Interface mutations in a minibinder designed against NicR

The target is NicR, an HTH-type transcriptional repressor from Alphaproteobacteria. The site is a mostly helical surface with adjoining loops, where small and nonpolar residues lie among basic side chains.

Target sequence: MTTKLYMLEEQVGFIMRLAGQRHSGIFKAHALLGLTPAQFSVLIKVLELGECSQNDLGRKTAMDVATIKGVVERLRARDLVYVKPDPSDKRRALVVPIEGTKAMAQDLKDAGHQIIKETLEPLSVSESELFLTLLAKIS

Starting binder, 89 residues: MSKDEELKKLLKKFRKAMKKFFKNKDKYPKLIRSYLADIAFSIEYLLEHPGNFWALESLVITISYLMRDDPEFAKKASKYKKKFEEFLR

This is the structural model for those sequences.
Amino acid sequence: MTTKLYMLEEQVGFIMRLAGQRHSGIFKAHALLGLTPAQFSVLIKVLELGECSQNDLGRKTAMDVATIKGVVERLRARDLVYVKPDPSDKRRALVVPIEGTKAMAQDLKDAGHQIIKETLEPLSVSESELFLTLLAKIS
Amino acid sequence: MSKDEELKKLLKKFRKAMKKFFKNKDKYPKLIRSYLADIAFSIEYLLEHPGNFWALESLVITISYLMRDDPEFAKKASKYKKKFEEFLR
Repeated sequence: MTTKLYMLEEQVGFIMRLAGQRHSGIFKAHALLGLTPAQFSVLIKVLELGECSQNDLGRKTAMDVATIKGVVERLRARDLVYVKPDPSDKRRALVVPIEGTKAMAQDLKDAGHQIIKETLEPLSVSESELFLTLLAKIS
Repeated sequence: MSKDEELKKLLKKFRKAMKKFFKNKDKYPKLIRSYLADIAFSIEYLLEHPGNFWALESLVITISYLMRDDPEFAKKASKYKKKFEEFLR
């Protein structure tokens, strides 16, 4: 096997950074309510679940304790969620979407679907399925 | 100087440069006030947690949103946004 040249353009980190920049531009073009990707992810997840402890949200969105706390605080300050004690476990805080947020759930999902569609647009259906599978394996 | 110390220095410079916008935030429509509040929160959070990728990404994106809506902010923030983007990987 011949010695392979080290080329920046072939490095996975570089390629992932370029793909990330493209995705970020697409996200910004479709984001509702001026949400960041972190805020959007948490809000979509809490809408999916109806309510969820803050720590469980962190795990379900792959965010550490400090990060999910910050994201939830920003969502609360924007009147998109509220926080209440868990009646069954006082050590837990439950994050709950406000009624106005629930009313926008479909609009938020539609924006998410459009972001996905545009991000994956260069790929065929089968390529998209394989790409997501492979990307998940290295995540 | 470490990357965390460089970022903290940049955050402090940015906070000072944007002082006018933070001081006058009540003069803005609700959505713009939300952007300014999010930016201020992200600055203070990152000063305590400079390695937090999500917070830095949130700062950069929220700066981008406000830049679209306020040309004066855009002129002052543009170079800072580019510098913050260099800390993202």

All structures and binding outcomes described here come from computation, and none is measured. In the starting model, binder helix 2 runs past target residues G34, Q39, A66, G70, R74 and R78, while helix 3 meets target K28, the stretch from G34 to A38, M63 and T67. Each mutant is made from and compared with the reference, the best design up to that point, which is initially the starting binder.

The binder bearing A37E+R89Q is predicted to stick to the target better than the reference. On helix 2, E37 only grazes target R74, as the alanine does, although it brings a complementary charge. At the binder's C terminus, Q89 rests against target R17, whereas R89 has no lasting contact. Both mutations plausibly suit a basic surface, but their effects cannot be separated. The pair is carried forward.

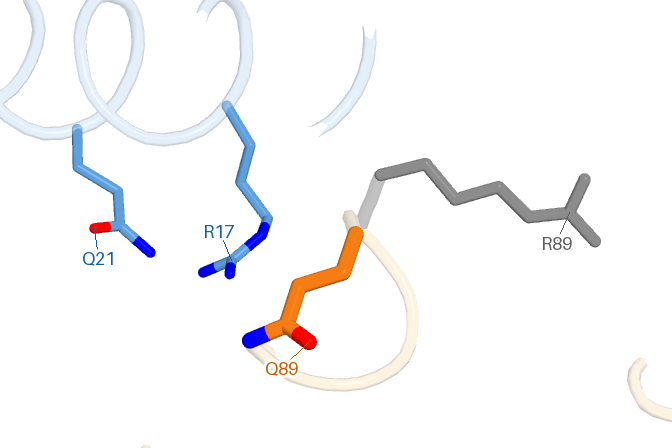
R89Q near target R17 and Q21, with the old side chain in gray, the new one in orange and target residues in blue. In every panel, a dashed line is a polar contact in that particular model; the description keeps to bonds found in a majority of the models.

With Y45M on the binder, predicted binding is up relative to the reference. The helix 2 tyrosine lies against target A66 and hydrogen bonds to the backbone of A66 and T67, while methionine merely brushes target A66 and G70. Elsewhere, however, binder E37 gains a salt bridge with target R74, and binder E57 settles against target P37. The slimmer, more flexible side chain may let the binder seat itself differently. This mutant becomes the reference.

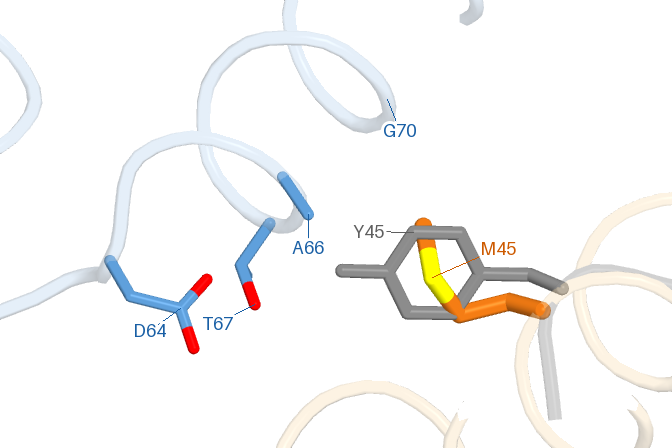
Y45M beside target D64, A66, T67 and G70.

The next mutant, E57Q+T62I, is modelled to be about as tight a binder as the reference. Both positions are on helix 3. Glutamine preserves the glutamate's contact with target P37, and isoleucine packs against target T36, which threonine hardly reaches. The added packing brings no evident net benefit in this pairing, and neither mutation is kept.

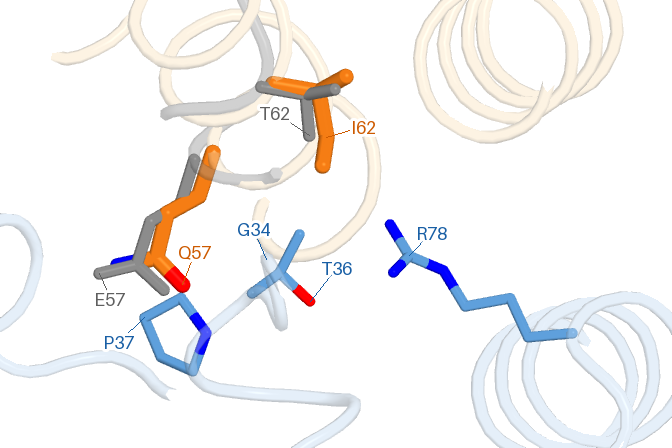
E57Q+T62I with target G34, T36, P37 and R78.

The binder carrying E37T is expected to hold the target less well than the reference. Threonine still lies against target R74 but cannot form the glutamate's salt bridge. This suggests that the position contributes through charge pairing, which simple contact does not replace. E37 stays.

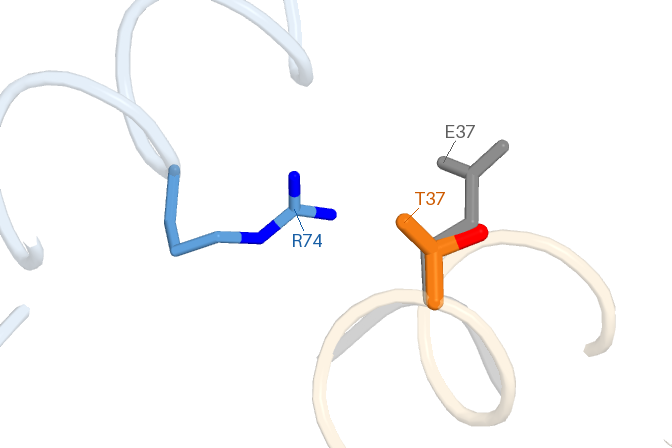
E37T next to target R74.

For W54Q, computed binding is down against the reference. The helix 3 tryptophan spans target A38, M63 and T67. Glutamine reaches A38 and M63 but not T67, and binder E57 also loses its contact with target P37. A broad aromatic ring probably covers this patch better than a narrow polar side chain, and W54 is retained.

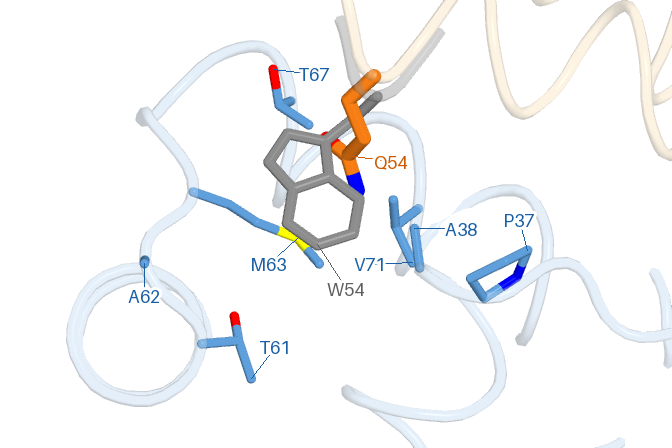
W54Q among target P37, A38, M63, T67 and their neighbors.

Evaluating S34Y+L88M gives a binder predicted to be tighter than the reference. On helix 2, serine only skims target R74 and R78, whereas tyrosine lies against R78, a common arrangement for an aromatic ring and an arginine. Binder position 88, on helix 4, has no persistent target contact with either side chain. The gain comes despite the loss of a salt bridge between binder K30 and target D79. The contacts suggest a role for the tyrosine, but it is not tested alone, and both mutations enter the reference.

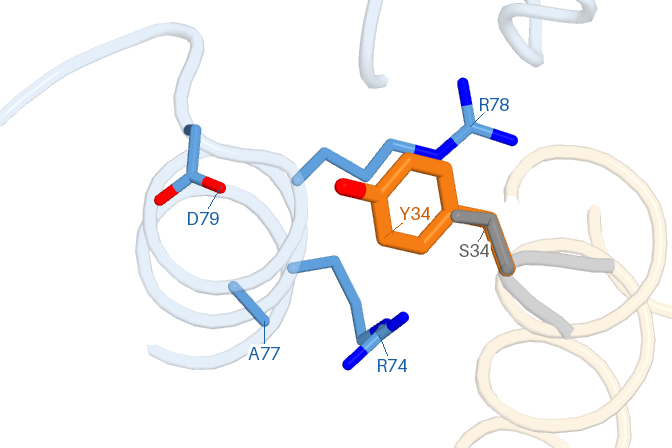
S34Y facing target R74, A77, R78 and D79.

The binder with E37W+Q89Y is predicted to stick far worse than the reference. Tryptophan gives up the salt bridge to target R74 and scarcely meets that residue. The terminal tyrosine keeps the contact with target R17 and adds one with Q21. The result is consistent with the cost of removing the charge in E37T, although either mutation could contribute to the larger drop. Both are discarded.

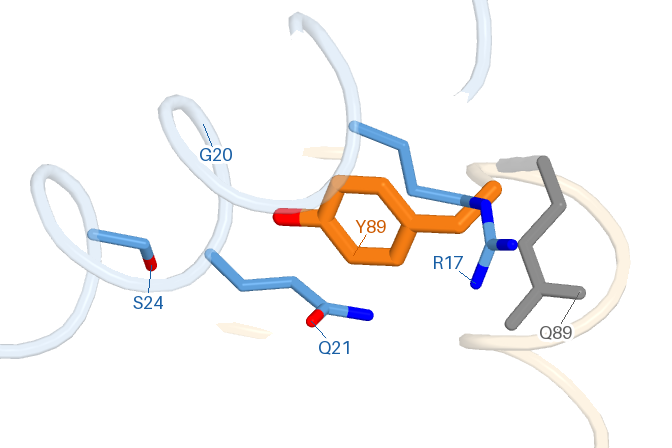
Q89Y alongside target R17, G20, Q21 and S24.

L31I+S64A leaves predicted binding essentially level with the reference. On helix 2, isoleucine retains the leucine's glancing contact with target L33 and also brushes target R78. On helix 3, S64 hydrogen bonds to target K28 in the starting model but only grazes it in the current reference, and alanine does likewise. These marginal positions appear to tolerate conservative changes. The reference is unchanged.

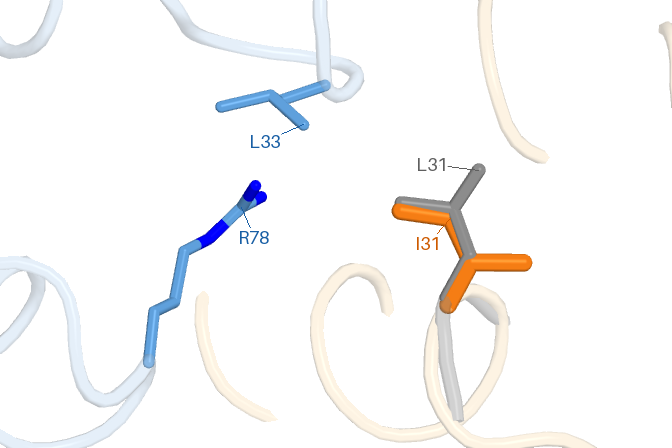
L31I with target L33 and R78.

The D38L+N52R mutant is computed to be a far looser binder than the reference. Binder D38, on helix 2, hydrogen bonds to target Q39 and forms salt bridges with target R74 and R78, while binder N52, in the following loop, hydrogen bonds to target T67. The mutant cannot be placed reliably on the target, so its contacts are unknown. Leucine cannot supply the aspartate's polar interactions, and arginine adds bulk and positive charge, so either could be responsible. Neither is kept.

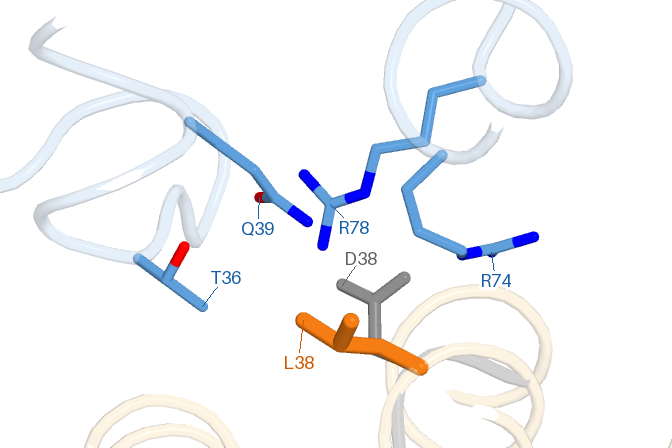
D38L, overlaid on the reference pose, with target T36, Q39, R74 and R78.

The binder bearing Y35H is expected to hold the target about as well as the reference. Both rings reach from helix 2 to rest on G34 in a target loop. Glycine leaves the backbone accessible, and the smaller ring seems to cover it adequately. The reference keeps Y35.

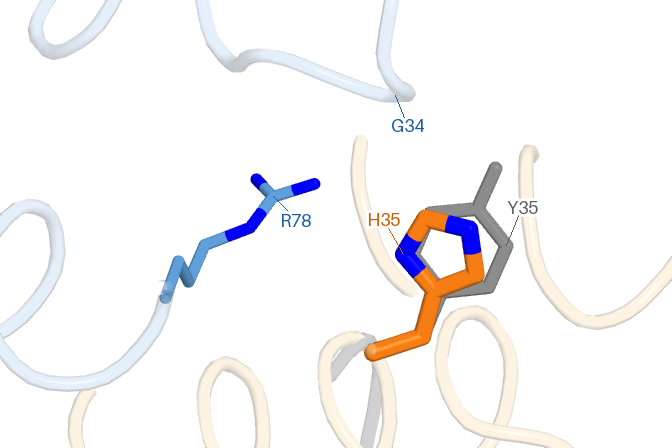
Y35H near target G34 and R78.

With R68L, modelled binding falls below that of the reference. The helix 3 arginine donates a hydrogen bond to the backbone of target K28. Leucine is shorter, has no side-chain donor and makes no sustained contact with the target. The missing bond is the likely cause, which implies that a basic residue can be useful even at this basic site. R68 stays.

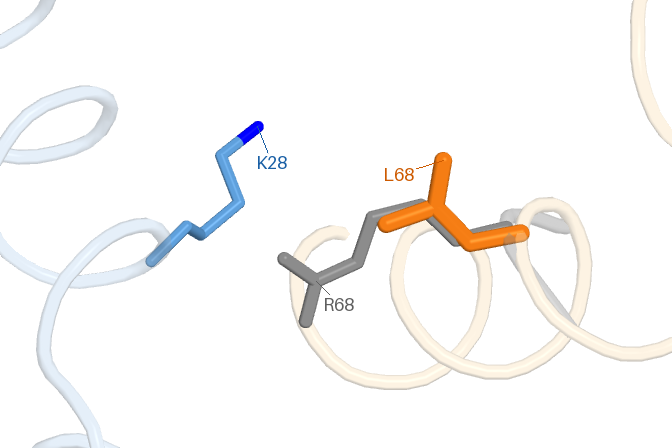
R68L beside target K28.

Testing I61Q yields a binder predicted to be much looser than the reference. From helix 3, isoleucine nestles among target F27, K28, T36 and P37. Glutamine makes only faint contact with target S24, F27, K28 and P37. A polar amide is probably a poor substitute for a branched hydrocarbon in this closely packed spot, and I61 is retained.

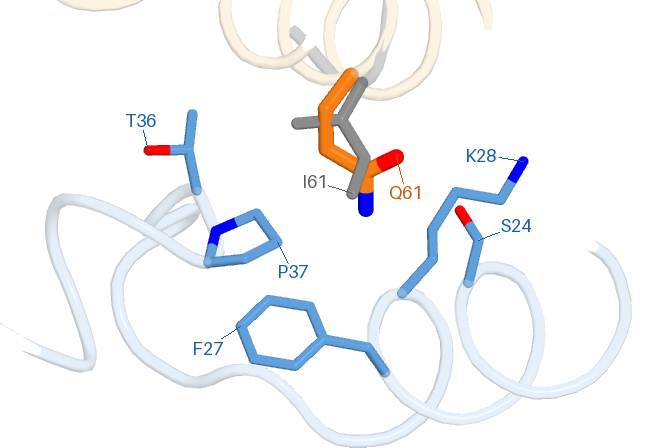
I61Q among target S24, F27, K28, T36 and P37.

The binder carrying Y34Q+W54D is computed to stick less well than the reference. Glutamine still leans on target R78, as tyrosine does. Aspartate keeps the tryptophan's contact with target T67 but loses A38 and M63. As with W54Q, reduced coverage of this patch may explain the decline, although a share from Y34Q cannot be excluded. The pair is dropped.

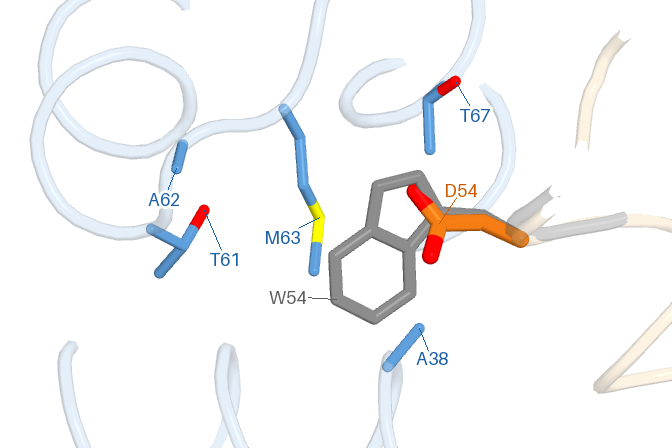
W54D facing target A38, T61, A62, M63 and T67.

For W54Q+E57K, predicted binding is sharply down from the reference. In the reference, these helix 3 residues cover target P37, A38, M63 and T67, but no dependable bound arrangement emerges for the mutant. The drop exceeds that of W54Q alone, hinting that reversing the charge at binder position 57 adds a penalty. The comparison is imperfect because the single mutant comes from an earlier reference. Neither mutation is adopted.

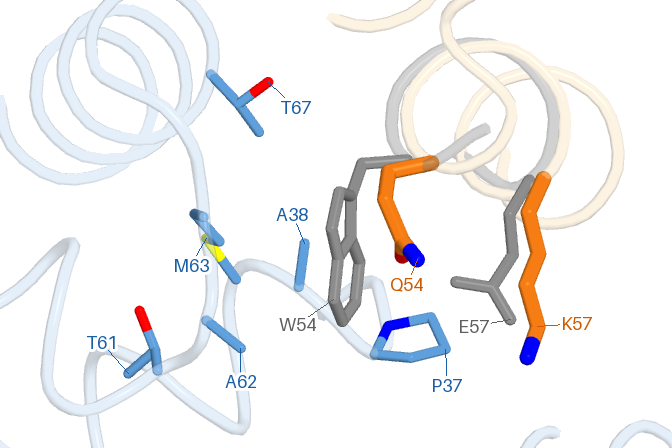
W54Q+E57K, superimposed on the reference pose, with target P37, A38, M63, T67 and nearby residues.

The D38Q mutant is expected to be a far looser binder than the reference. Its position on the target is too uncertain for contacts to be assigned. Glutamine can still hydrogen bond, but it is longer than aspartate and lacks the charge that pairs with target R74 and R78. This single mutation isolates the importance of binder D38 and suggests that polarity alone is insufficient there. D38 stays.

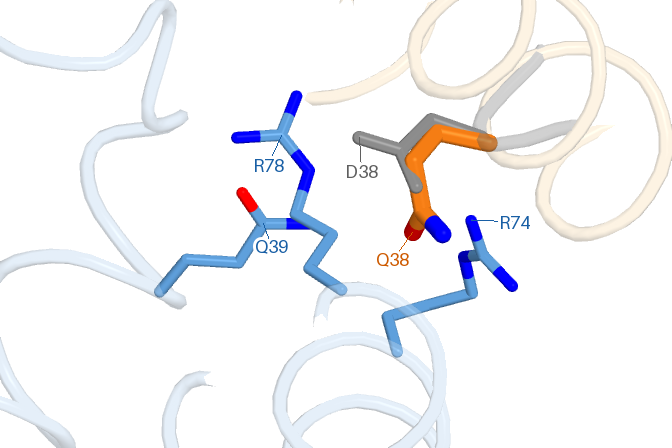
D38Q, laid onto the reference pose, with target Q39, R74 and R78.

The binder bearing E37D+E57A is predicted to hold the target far less well than the reference. Aspartate keeps the negative charge but is one methylene shorter, and the salt bridge to target R74 dwindles to a slight touch. Alanine loses the glutamate's contact with target P37. Reach may matter at both positions, although the pair does not show which costs more. The reference stands.

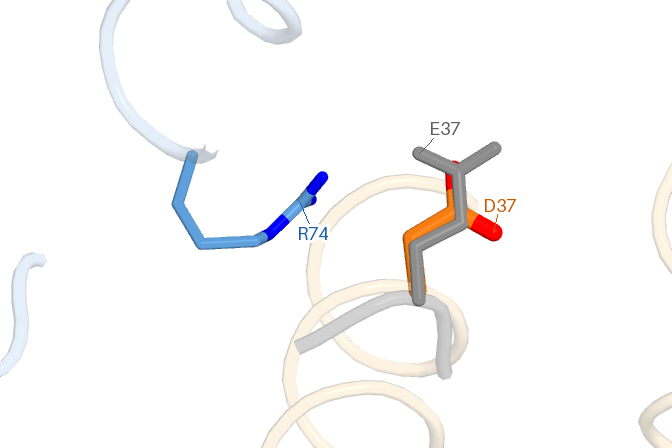
E37D next to target R74.

The best design overall is S34Y+A37E+Y45M+L88M+R89Q. It is predicted to bind far better than the starting binder, and its interface is modelled with confidence.

Final sequence: MSKDEELKKLLKKFRKAMKKFFKNKDKYPKLIRYYLEDIAFSIEMLLEHPGNFWALESLVITISYLMRDDPEFAKKASKYKKKFEEFMQ

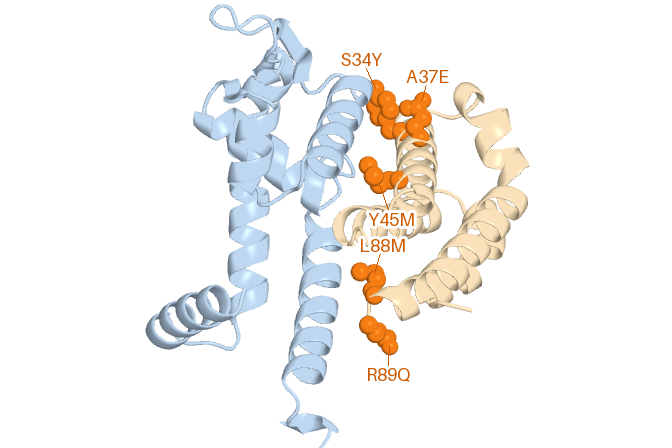
The final complex, with the target in pale blue, the binder in pale orange and side chains that differ from the start as orange spheres.

The predictions favor a binder that presents acidic side chains from helix 2 to target R74 and R78. Binder position 38 is best served by aspartate, which engages both arginines and target Q39, and position 37 by glutamate, which is long enough to pair with target R74. On helix 3 they favor nonpolar packing, with I61 against target F27, K28, T36 and P37, and the large W54 ring across target A38, M63 and T67. A long hydrogen bond donor, binder R68, reaches the backbone of target K28.

Around this core, methionine is preferred to tyrosine at binder position 45. Binder Y34 against target R78 and binder Q89 against target R17 belong to favorable pairs, though neither is isolated. The conservative changes tried at binder positions 31, 35, 62 and 64 are tolerated, as is glutamine at 57 alongside T62I. The predictions argue against removing the charge at binder positions 37 or 38, placing polar side chains such as glutamine at 54 or 61, and replacing the donor at 68 with leucine. On the weaker evidence of paired mutations, they also disfavor a shorter acid at 37 and lysine or alanine at 57.